# Nanobody variants against a Streptomyces DUF6881 protein

The target is a DUF6881 domain-containing protein from Streptomyces.

Target sequence, possibly a single domain: MRYWKVRWHHEFAEEPIAIYSEIGPDDYETRRVEEFGDGRLGWADQDREHGGTSLAYTEFGDIEEVREQPEFSALVITEREFDAVWRRAVESS

Starting nanobody (VHH), numbered sequentially along the chain: QLQLVESGGGLVQAGGSMRLSCAASRNIIDYAVGWHRQAPGKQRELVAKIDGTVPDYADSVKGRFTISRDNTKNTVYLQMNSLKVEDTAVYYCAAQRSDVTPIYWGQGTQVTVSS

Predicted structure:
């Protein structure tokens, strides 16, 4: 399992400002949390979607490819860090 | 950045067919694209996706729906055959360039299947 936090630098109110991903051993996303500028959290897993959030369509690649894009800032995070934001998202829905 | 506009929805009788189109504001060759739907009071669900040339379908539509794309027209299609009342929903086109980026959504097109 890999865990990423990707910040998206933009000024659009309707788009997330941070995307948290749990990535399985097959490189497919298994859980996602999207954080919006107003503090709202969308979330998804393999069975459920809430707040307009869906799992990614394709395999996750190298985090350096994300870092090459100027609108994104990507971090590897821990399972504990991901689970904290996941619980917050699920409990607030 | 990327804008998606769905068309082709409407009213159709059960057993009928309908083709949805999704026009992209620019080239989408490097995007994975998909169709989602949301029935009244239900969560939005993935219906079909295509990454490159490889399509994938929800079990509920396999054999009845076909996703395709024409990259020269920046357009994604959903051919829906053998429609059922349960297929009644707003259908949304979506596109994603990389797994970490947000999914870009269209505004939706209503499909209503009457018995």
């Amino acid at each position: 399992m890999r865990y990423w936090k990707v910040r998206w630098h933009h000024e659009f109110a309707e788009e997330p400002i941070a995307i948290y991903s749990e990535i399985g051993p097959d490189d497919y996303e298994t859980r996602r949390v999207e954080e919006f500028g107003d503090g709202r959290l969308g979330w998804a897993d393999q069975d459920r979607e809430h707040g307009g959030t869906s799992l990614a369509y394709t395999e996750f690649g190298d985090i350096e490819e994300v870092r090459e894009q100027p609108e994104f800032s990507a971090l590897v995070i821990t399972e504990r860090e991901f689970d904290a934001v996941w619980r917050r998202a699920v409990e607030s829905s | 950045q990327l804008q998606l506009v769905e068309s082709g929805g409407g009213l159709v009788q059960a057993g009928g067919s309908m083709r949805l189109s999704c026009a992209a504001s620019r080239n989408i060759i490097d995007y994975a694209v998909g169709w989602h739907r949301q029935a009244p009071g239900k969560q939005r669900e993935l219906v079909a996706k295509i990454d490159g040339t490889v399509p994938d379908y929800a079990d509920s539509v396999k054999g009845r729906f076909t996703i395709s794309r024409d990259n020269t027209k920046n357009t994604v299609y959903l051919q829906m055959n053998s429609l059922k009342v349960e297929d009644t929903a707003v259908y949304y086109c979506a596109a994603q360039r990389s797994d970490v980026t947000p999914i870009y959504w269209g505004q939706g097109t209503q499909v209503t299947v009457s018995s």

All structures and binding outcomes here are computed predictions, not measurements.

## Candidate 1: P102V

P102, in the binder's CDR3, rests against target W8 and P16. Changing it to valine is predicted to leave binding about the same, so the starting design remains the parent.

V102 keeps target W8 and trades P16 for F72. The pose shifts: binder A94 and A95 gain backbone hydrogen bonds to target Y57, while binder D99 loses target R32 and F60. These gains and losses may cancel.

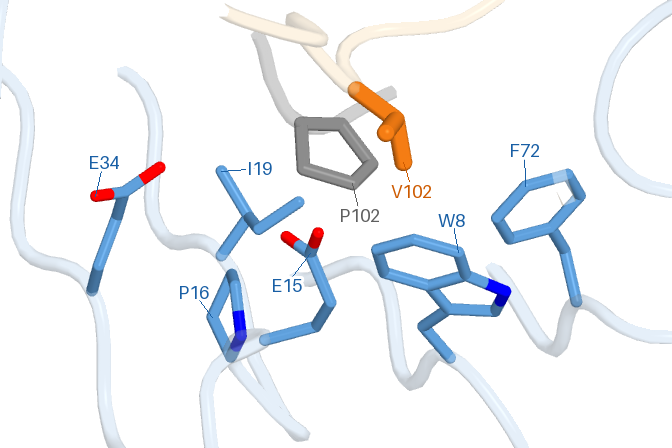
P102V near target W8, P16 and F72, with the old side chain gray, the new one orange and target residues blue. These views use one predicted model apiece and draw its polar contacts as dashes; some don't hold up in repeat predictions, and the text doesn't count them.

## Candidate 2: A94I + D99V + P102V

In CDR3, A94 touches target Y57, D99 hydrogen-bonds to target R32 and T58 and contacts F60, and P102 meets target W8 and P16. Together the changes are predicted to diminish binding, and they are dropped.

The model cannot place this binder reliably, so no contacts explain the loss. Since P102V alone is tolerated, suspicion falls on A94I, D99V or the combination.

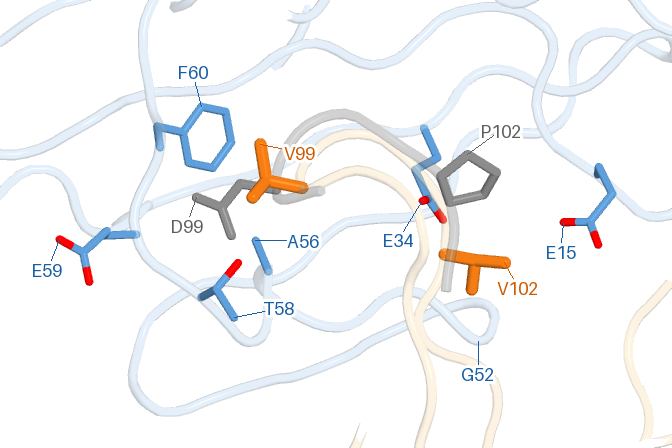
D99V and P102V, with target residues including E15, T58 and F60.

## Candidate 3: D99P

Binder D99 lies against target F60, with a side-chain hydrogen bond to T58 and a backbone one to R32. Proline here is predicted to boost binding greatly, and this candidate becomes the parent.

P99 gives up the T58 bond, keeps R32 and F60, and adds contact with target E59. The backbones of binder G34, A94 and A95 also gain hydrogen bonds to target Y57. Proline probably steadies the loop in a suitable shape, and removing a negative charge beside E59 may help.

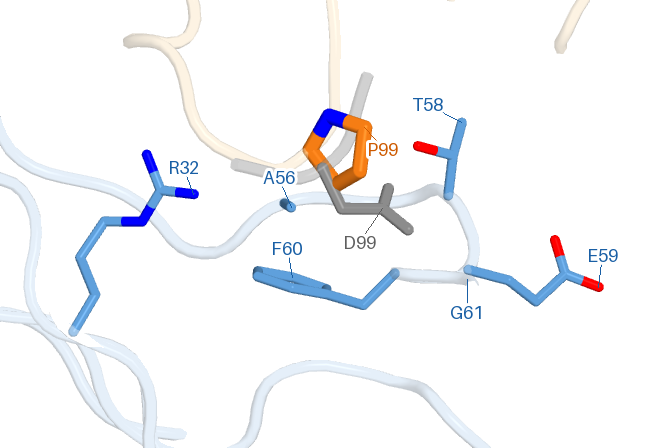
D99P beside target R32, T58, E59 and F60.

## Candidate 4: Q96I

CDR3 residue Q96 touches target A56 and Y57 and hydrogen-bonds to Y57 and T58. Predicted binding is essentially unchanged with isoleucine, and the parent stays.

I96 retains the nonpolar contacts without the hydrogen bonds, and binder I103 picks up target S54. Those bonds may be worth little more than the bonds to water they replace.

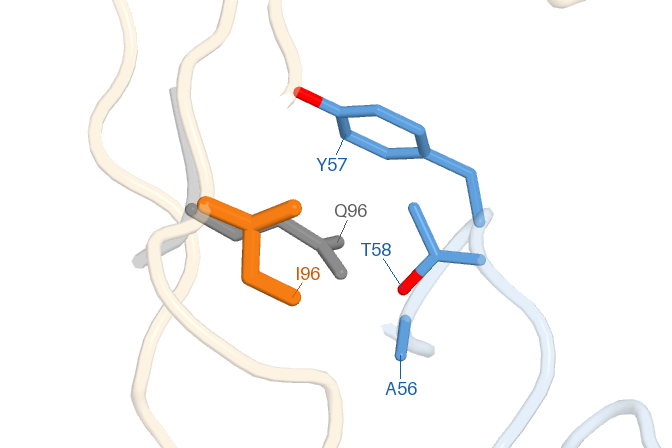
Q96I alongside target A56, Y57 and T58.

## Candidate 5: V100T

V100 in CDR3 sits in a hydrophobic pocket formed by target W4, V6, F60, V66 and F72. The change to threonine is predicted to diminish binding sharply, so valine is retained.

T100 occupies the same pocket but loses F72, and binder A32, G34 and A94 lose backbone hydrogen bonds to target Y57. Threonine has nearly the shape of valine, so the likely cost is burying a hydroxyl among nonpolar side chains.

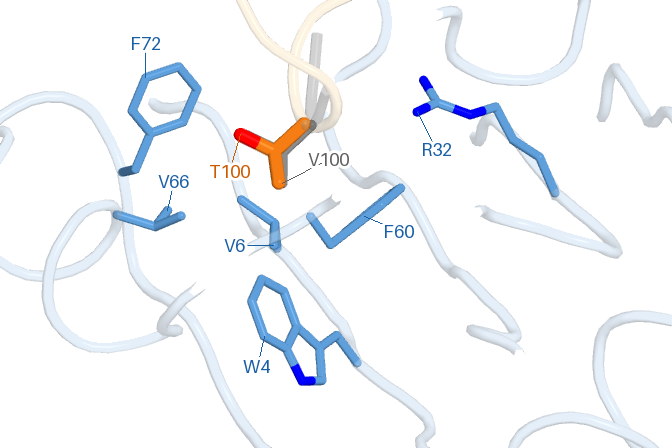
V100T among target W4, V6, F60, V66 and F72.

## Candidate 6: I103V

In the parent, CDR3 residue I103 contacts target A56 and Y57. Shortening it to valine is predicted to boost binding, and the change is carried forward with D99P.

V103 touches only Y57, and no new contact accounts for the gain. The smaller side chain may simply fit more easily beside the aromatic ring.

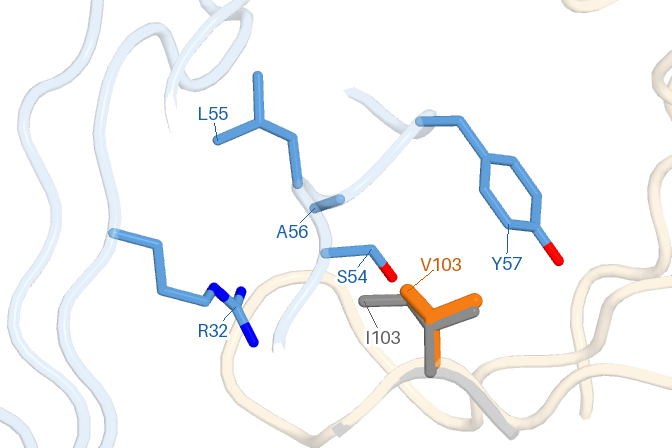
I103V near target S54, A56 and Y57.

## Candidate 7: A94Y + A95V + Y104F

Binder A94 and A95 make backbone hydrogen bonds to target Y57, against which A94 also rests, while binder Y104 touches and hydrogen-bonds to target E15. These CDR3 changes are predicted to diminish binding severely, and none is kept.

Y94 still touches Y57 but loses its bond, V95 has no stable target contact, and F104 meets E15 without a hydroxyl to bond with. Binder A32, G34 and L46 also lose interactions with target Y57. Crowding around that ring is plausible, though the changes cannot be judged separately.

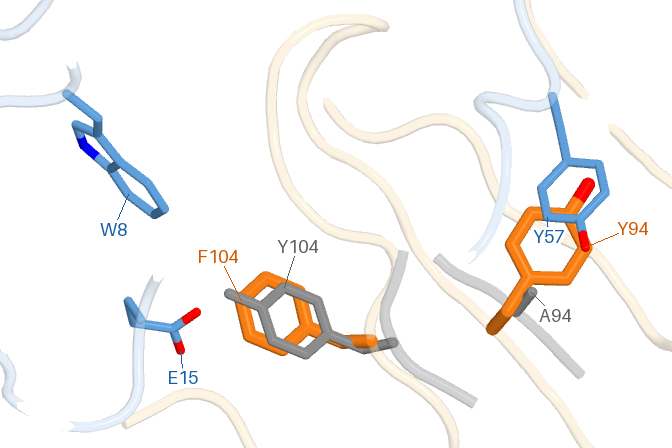
Y104F and A94Y, with target W8, E15 and Y57.

## Candidate 8: P55T

P55, in the binder's CDR2, makes no lasting contact with the target. Threonine makes no appreciable difference to predicted binding, and the parent is unchanged.

T55 does not engage the target either, which probably explains the tolerance.

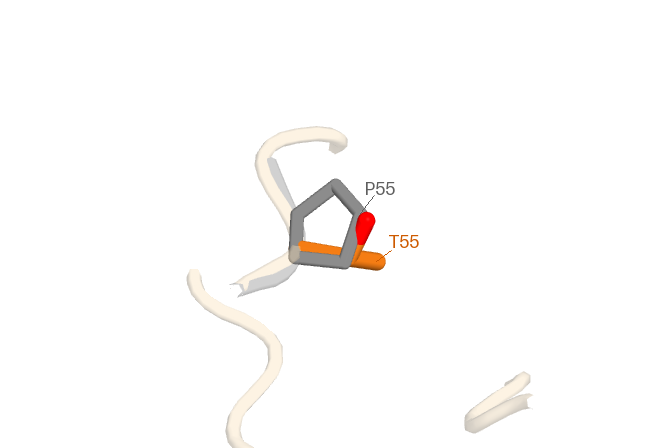
P55T, with no target residue close enough to draw.

## Candidate 9: A32V + V33M + Q96I

In CDR1, A32 makes a backbone hydrogen bond to target Y57 and V33 only grazes it. Binder Q96 touches target A56 and Y57 and bonds to Y57 and T58. The combination is predicted to boost binding, and all three changes enter the parent.

V32 keeps its backbone bond and reaches target T58, while M33 remains marginal. I96 keeps its nonpolar contacts and a backbone bond to Y57. Binder K49 now leans on target Y57, though binder G34 loses its bond there. Because Q96I alone is neutral in an earlier parent, the CDR1 changes are the likelier source of the gain, perhaps through the added T58 contact.

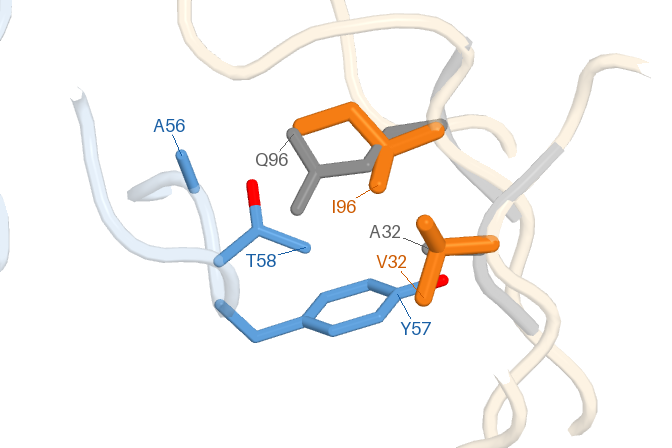
Q96I and A32V beside target A56, Y57 and T58.

## Candidate 10: R97Y

R97 in CDR3 forms a salt bridge with target E71. With tyrosine in its place, predicted binding holds about level, and the parent keeps arginine.

Y97 merely brushes target Q69 and E71, and binder Q43 exchanges its packing against target D47 for a hydrogen bond. The salt bridge seems to contribute little, as is common for charge pairs accessible to water.

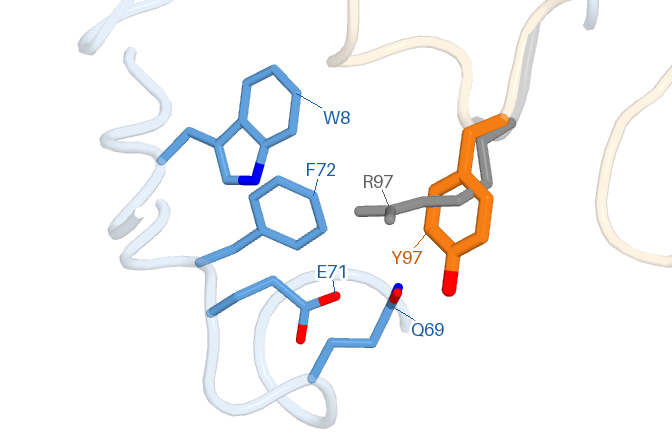
R97Y near target Q69, E71 and F72.

## Candidate 11: I96Q + P99G + V100S

Along CDR3, I96 contacts target A56 and Y57, P99 meets target R32, E59 and F60, and V100 fills the hydrophobic pocket. This set is predicted to diminish binding and is not adopted.

Q96 regains its side-chain hydrogen bonds, and the G99 backbone bonds to target R32, T58 and E59. S100 keeps target W4 and F60 but loses V6, V66 and F72. The added polar contacts apparently cannot offset an underfilled pocket, a more flexible loop, or both.

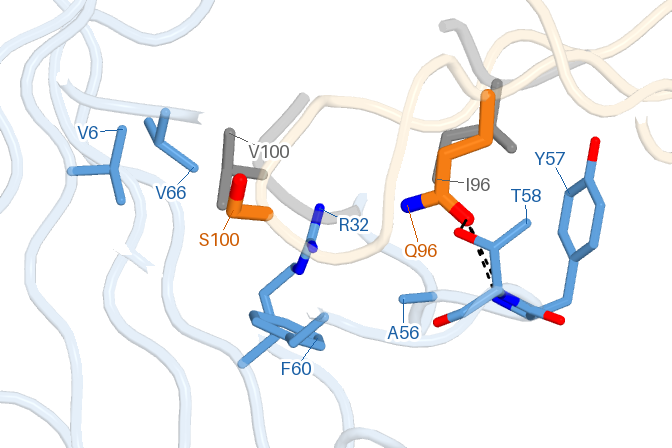
V100S and I96Q, with target residues including V6, Y57, T58, F60 and V66.

## Candidate 12: V32I + G34Y + R97G

Binder V32 bonds through its backbone to target Y57 and touches T58. Nearby in CDR1, G34 scarcely reaches Y57, while CDR3 residue R97 pairs with target E71. The changes are predicted to diminish binding substantially, leaving the parent in place.

Y34 lies against target Y57, but I32 and G97 hold no stable target contact. Binder L46 also loses Y57, and binder K49 loses its bond to target Y28. Since R97Y shows the salt bridge to be dispensable, bulk at position 34 is a plausible cause, although the larger I32 or flexible G97 could contribute.

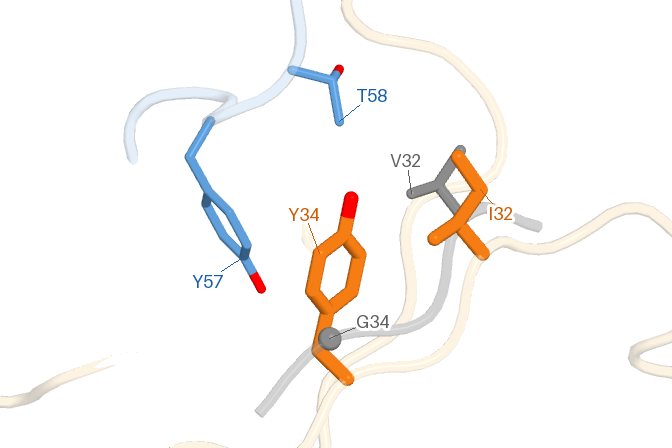
V32I and G34Y next to target Y57 and T58.

## Candidate 13: P102Y

The ring of binder P102 sits against target W8 and P16. Tyrosine is predicted to diminish binding greatly, and proline stays.

No dependable arrangement of the complex emerges, so the new contacts are unknown. Given the earlier tolerance of valine, excess size is a likelier explanation than the loss of proline's rigidity.

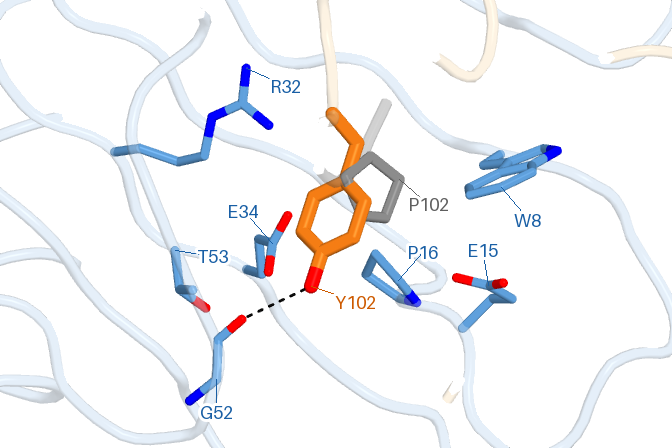
P102Y, with target residues including W8, P16, R32 and E34.

## Candidate 14: G34D

G34 in CDR1 has only a glancing contact with target Y57. Introducing aspartate is predicted to diminish binding steeply, and the change is discarded.

D34 touches and hydrogen-bonds to Y57, and binder W105 also comes against that ring, but binder V32 loses both target Y57 and T58. Glycine probably leaves room that Y57 needs, consistent with the candidate containing G34Y. Partly burying a charge may add to the cost.

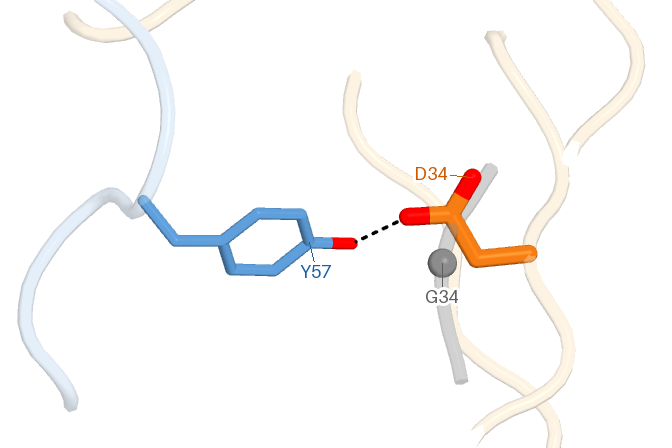
G34D beside target Y57.

## Candidate 15: A94R

At the base of CDR3, A94 rests on target Y57 and bonds to it through the backbone. Arginine is predicted to diminish binding by a wide margin, so the parent keeps alanine.

R94 hardly contacts Y57, and binder V32 again loses target Y57 and T58. Binder W105 gains contact with Y57, as it does in the candidates containing A94Y, G34Y and G34D. This recurring pattern suggests that larger side chains at binder positions 34 or 94 push the target tyrosine out of its seat.

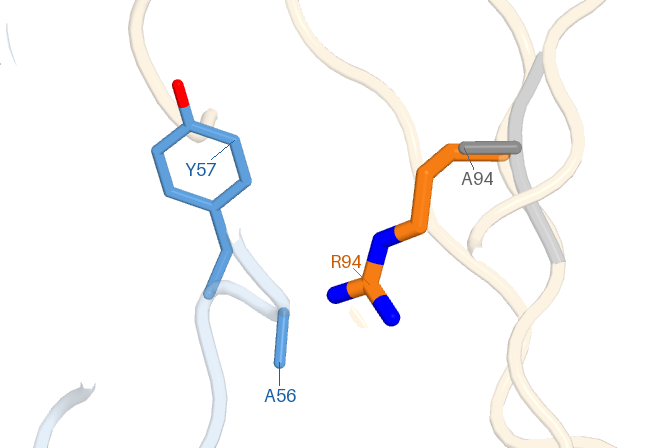
A94R near target A56 and Y57.

## Candidate 16: I96Q

Binder I96 lies against target A56 and Y57, with a backbone hydrogen bond to the latter. Returning it to glutamine is predicted to leave binding much as it is, and the parent retains isoleucine.

Q96 preserves those contacts and adds hydrogen bonds to target T58 and the Y57 backbone, while binder P99 gains contact with T58. The two residues appear interchangeable here. That points to A32V, V33M or both for the gain in candidate 9, and to P99G, V100S or both for the loss in candidate 11.

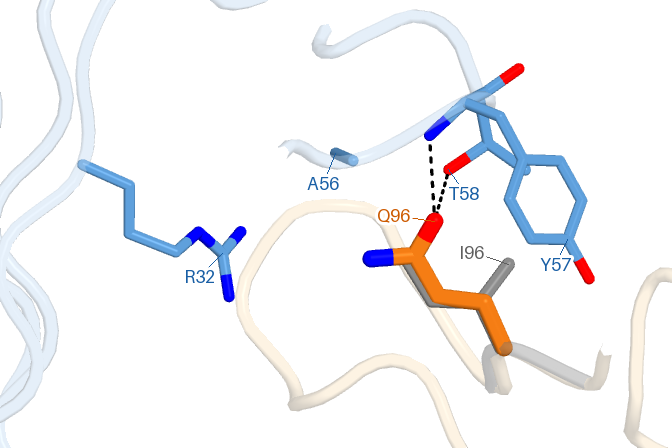
I96Q with target R32, A56, Y57 and T58.

## Final design: A32V + V33M + Q96I + D99P + I103V

The best design is candidate 9. Its accumulated changes are predicted to boost binding greatly over the start, and its interface is modelled with confidence.

Final sequence: QLQLVESGGGLVQAGGSMRLSCAASRNIIDYVMGWHRQAPGKQRELVAKIDGTVPDYADSVKGRFTISRDNTKNTVYLQMNSLKVEDTAVYYCAAIRSPVTPVYWGQGTQVTVSS

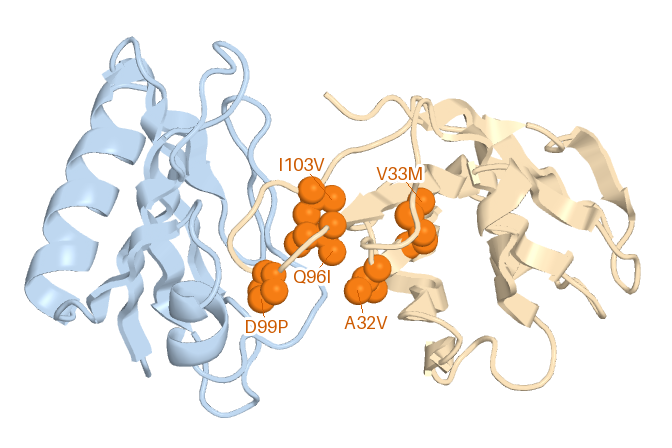
The whole final complex, with the target pale blue, the binder pale orange and side chains that differ from the start as orange spheres.

## What this target wants from a binder

The predictions favor a binder that makes room for target Y57. Binder H36, L46, K49, A94, I96 and V103 surround it, and the backbone at binder positions 32 and 94 to 96 supplies hydrogen bonds. Glycine at 34 and alanine at 94 appear to keep this space open. Valine is preferred to isoleucine at 103, and V32 with M33 is favored as a pair whose separate effects are unresolved.

They also favor a compact, nonpolar stretch of CDR3: proline at 99 against target E59 and F60, valine at 100 in the pocket of target W4, V6, F60, V66 and F72, and a small residue such as proline or valine at 102 beside target W8. There is more latitude at binder position 96, which accepts glutamine or isoleucine, at 97, which accepts arginine or tyrosine, and at 55, which accepts proline or threonine.

The changes to avoid are bulk or charge at binder positions 34 and 94, a polar side chain at 100, and a large aromatic ring at 102. In these models, a close nonpolar fit generally counts for more than an extra side-chain hydrogen bond or salt bridge.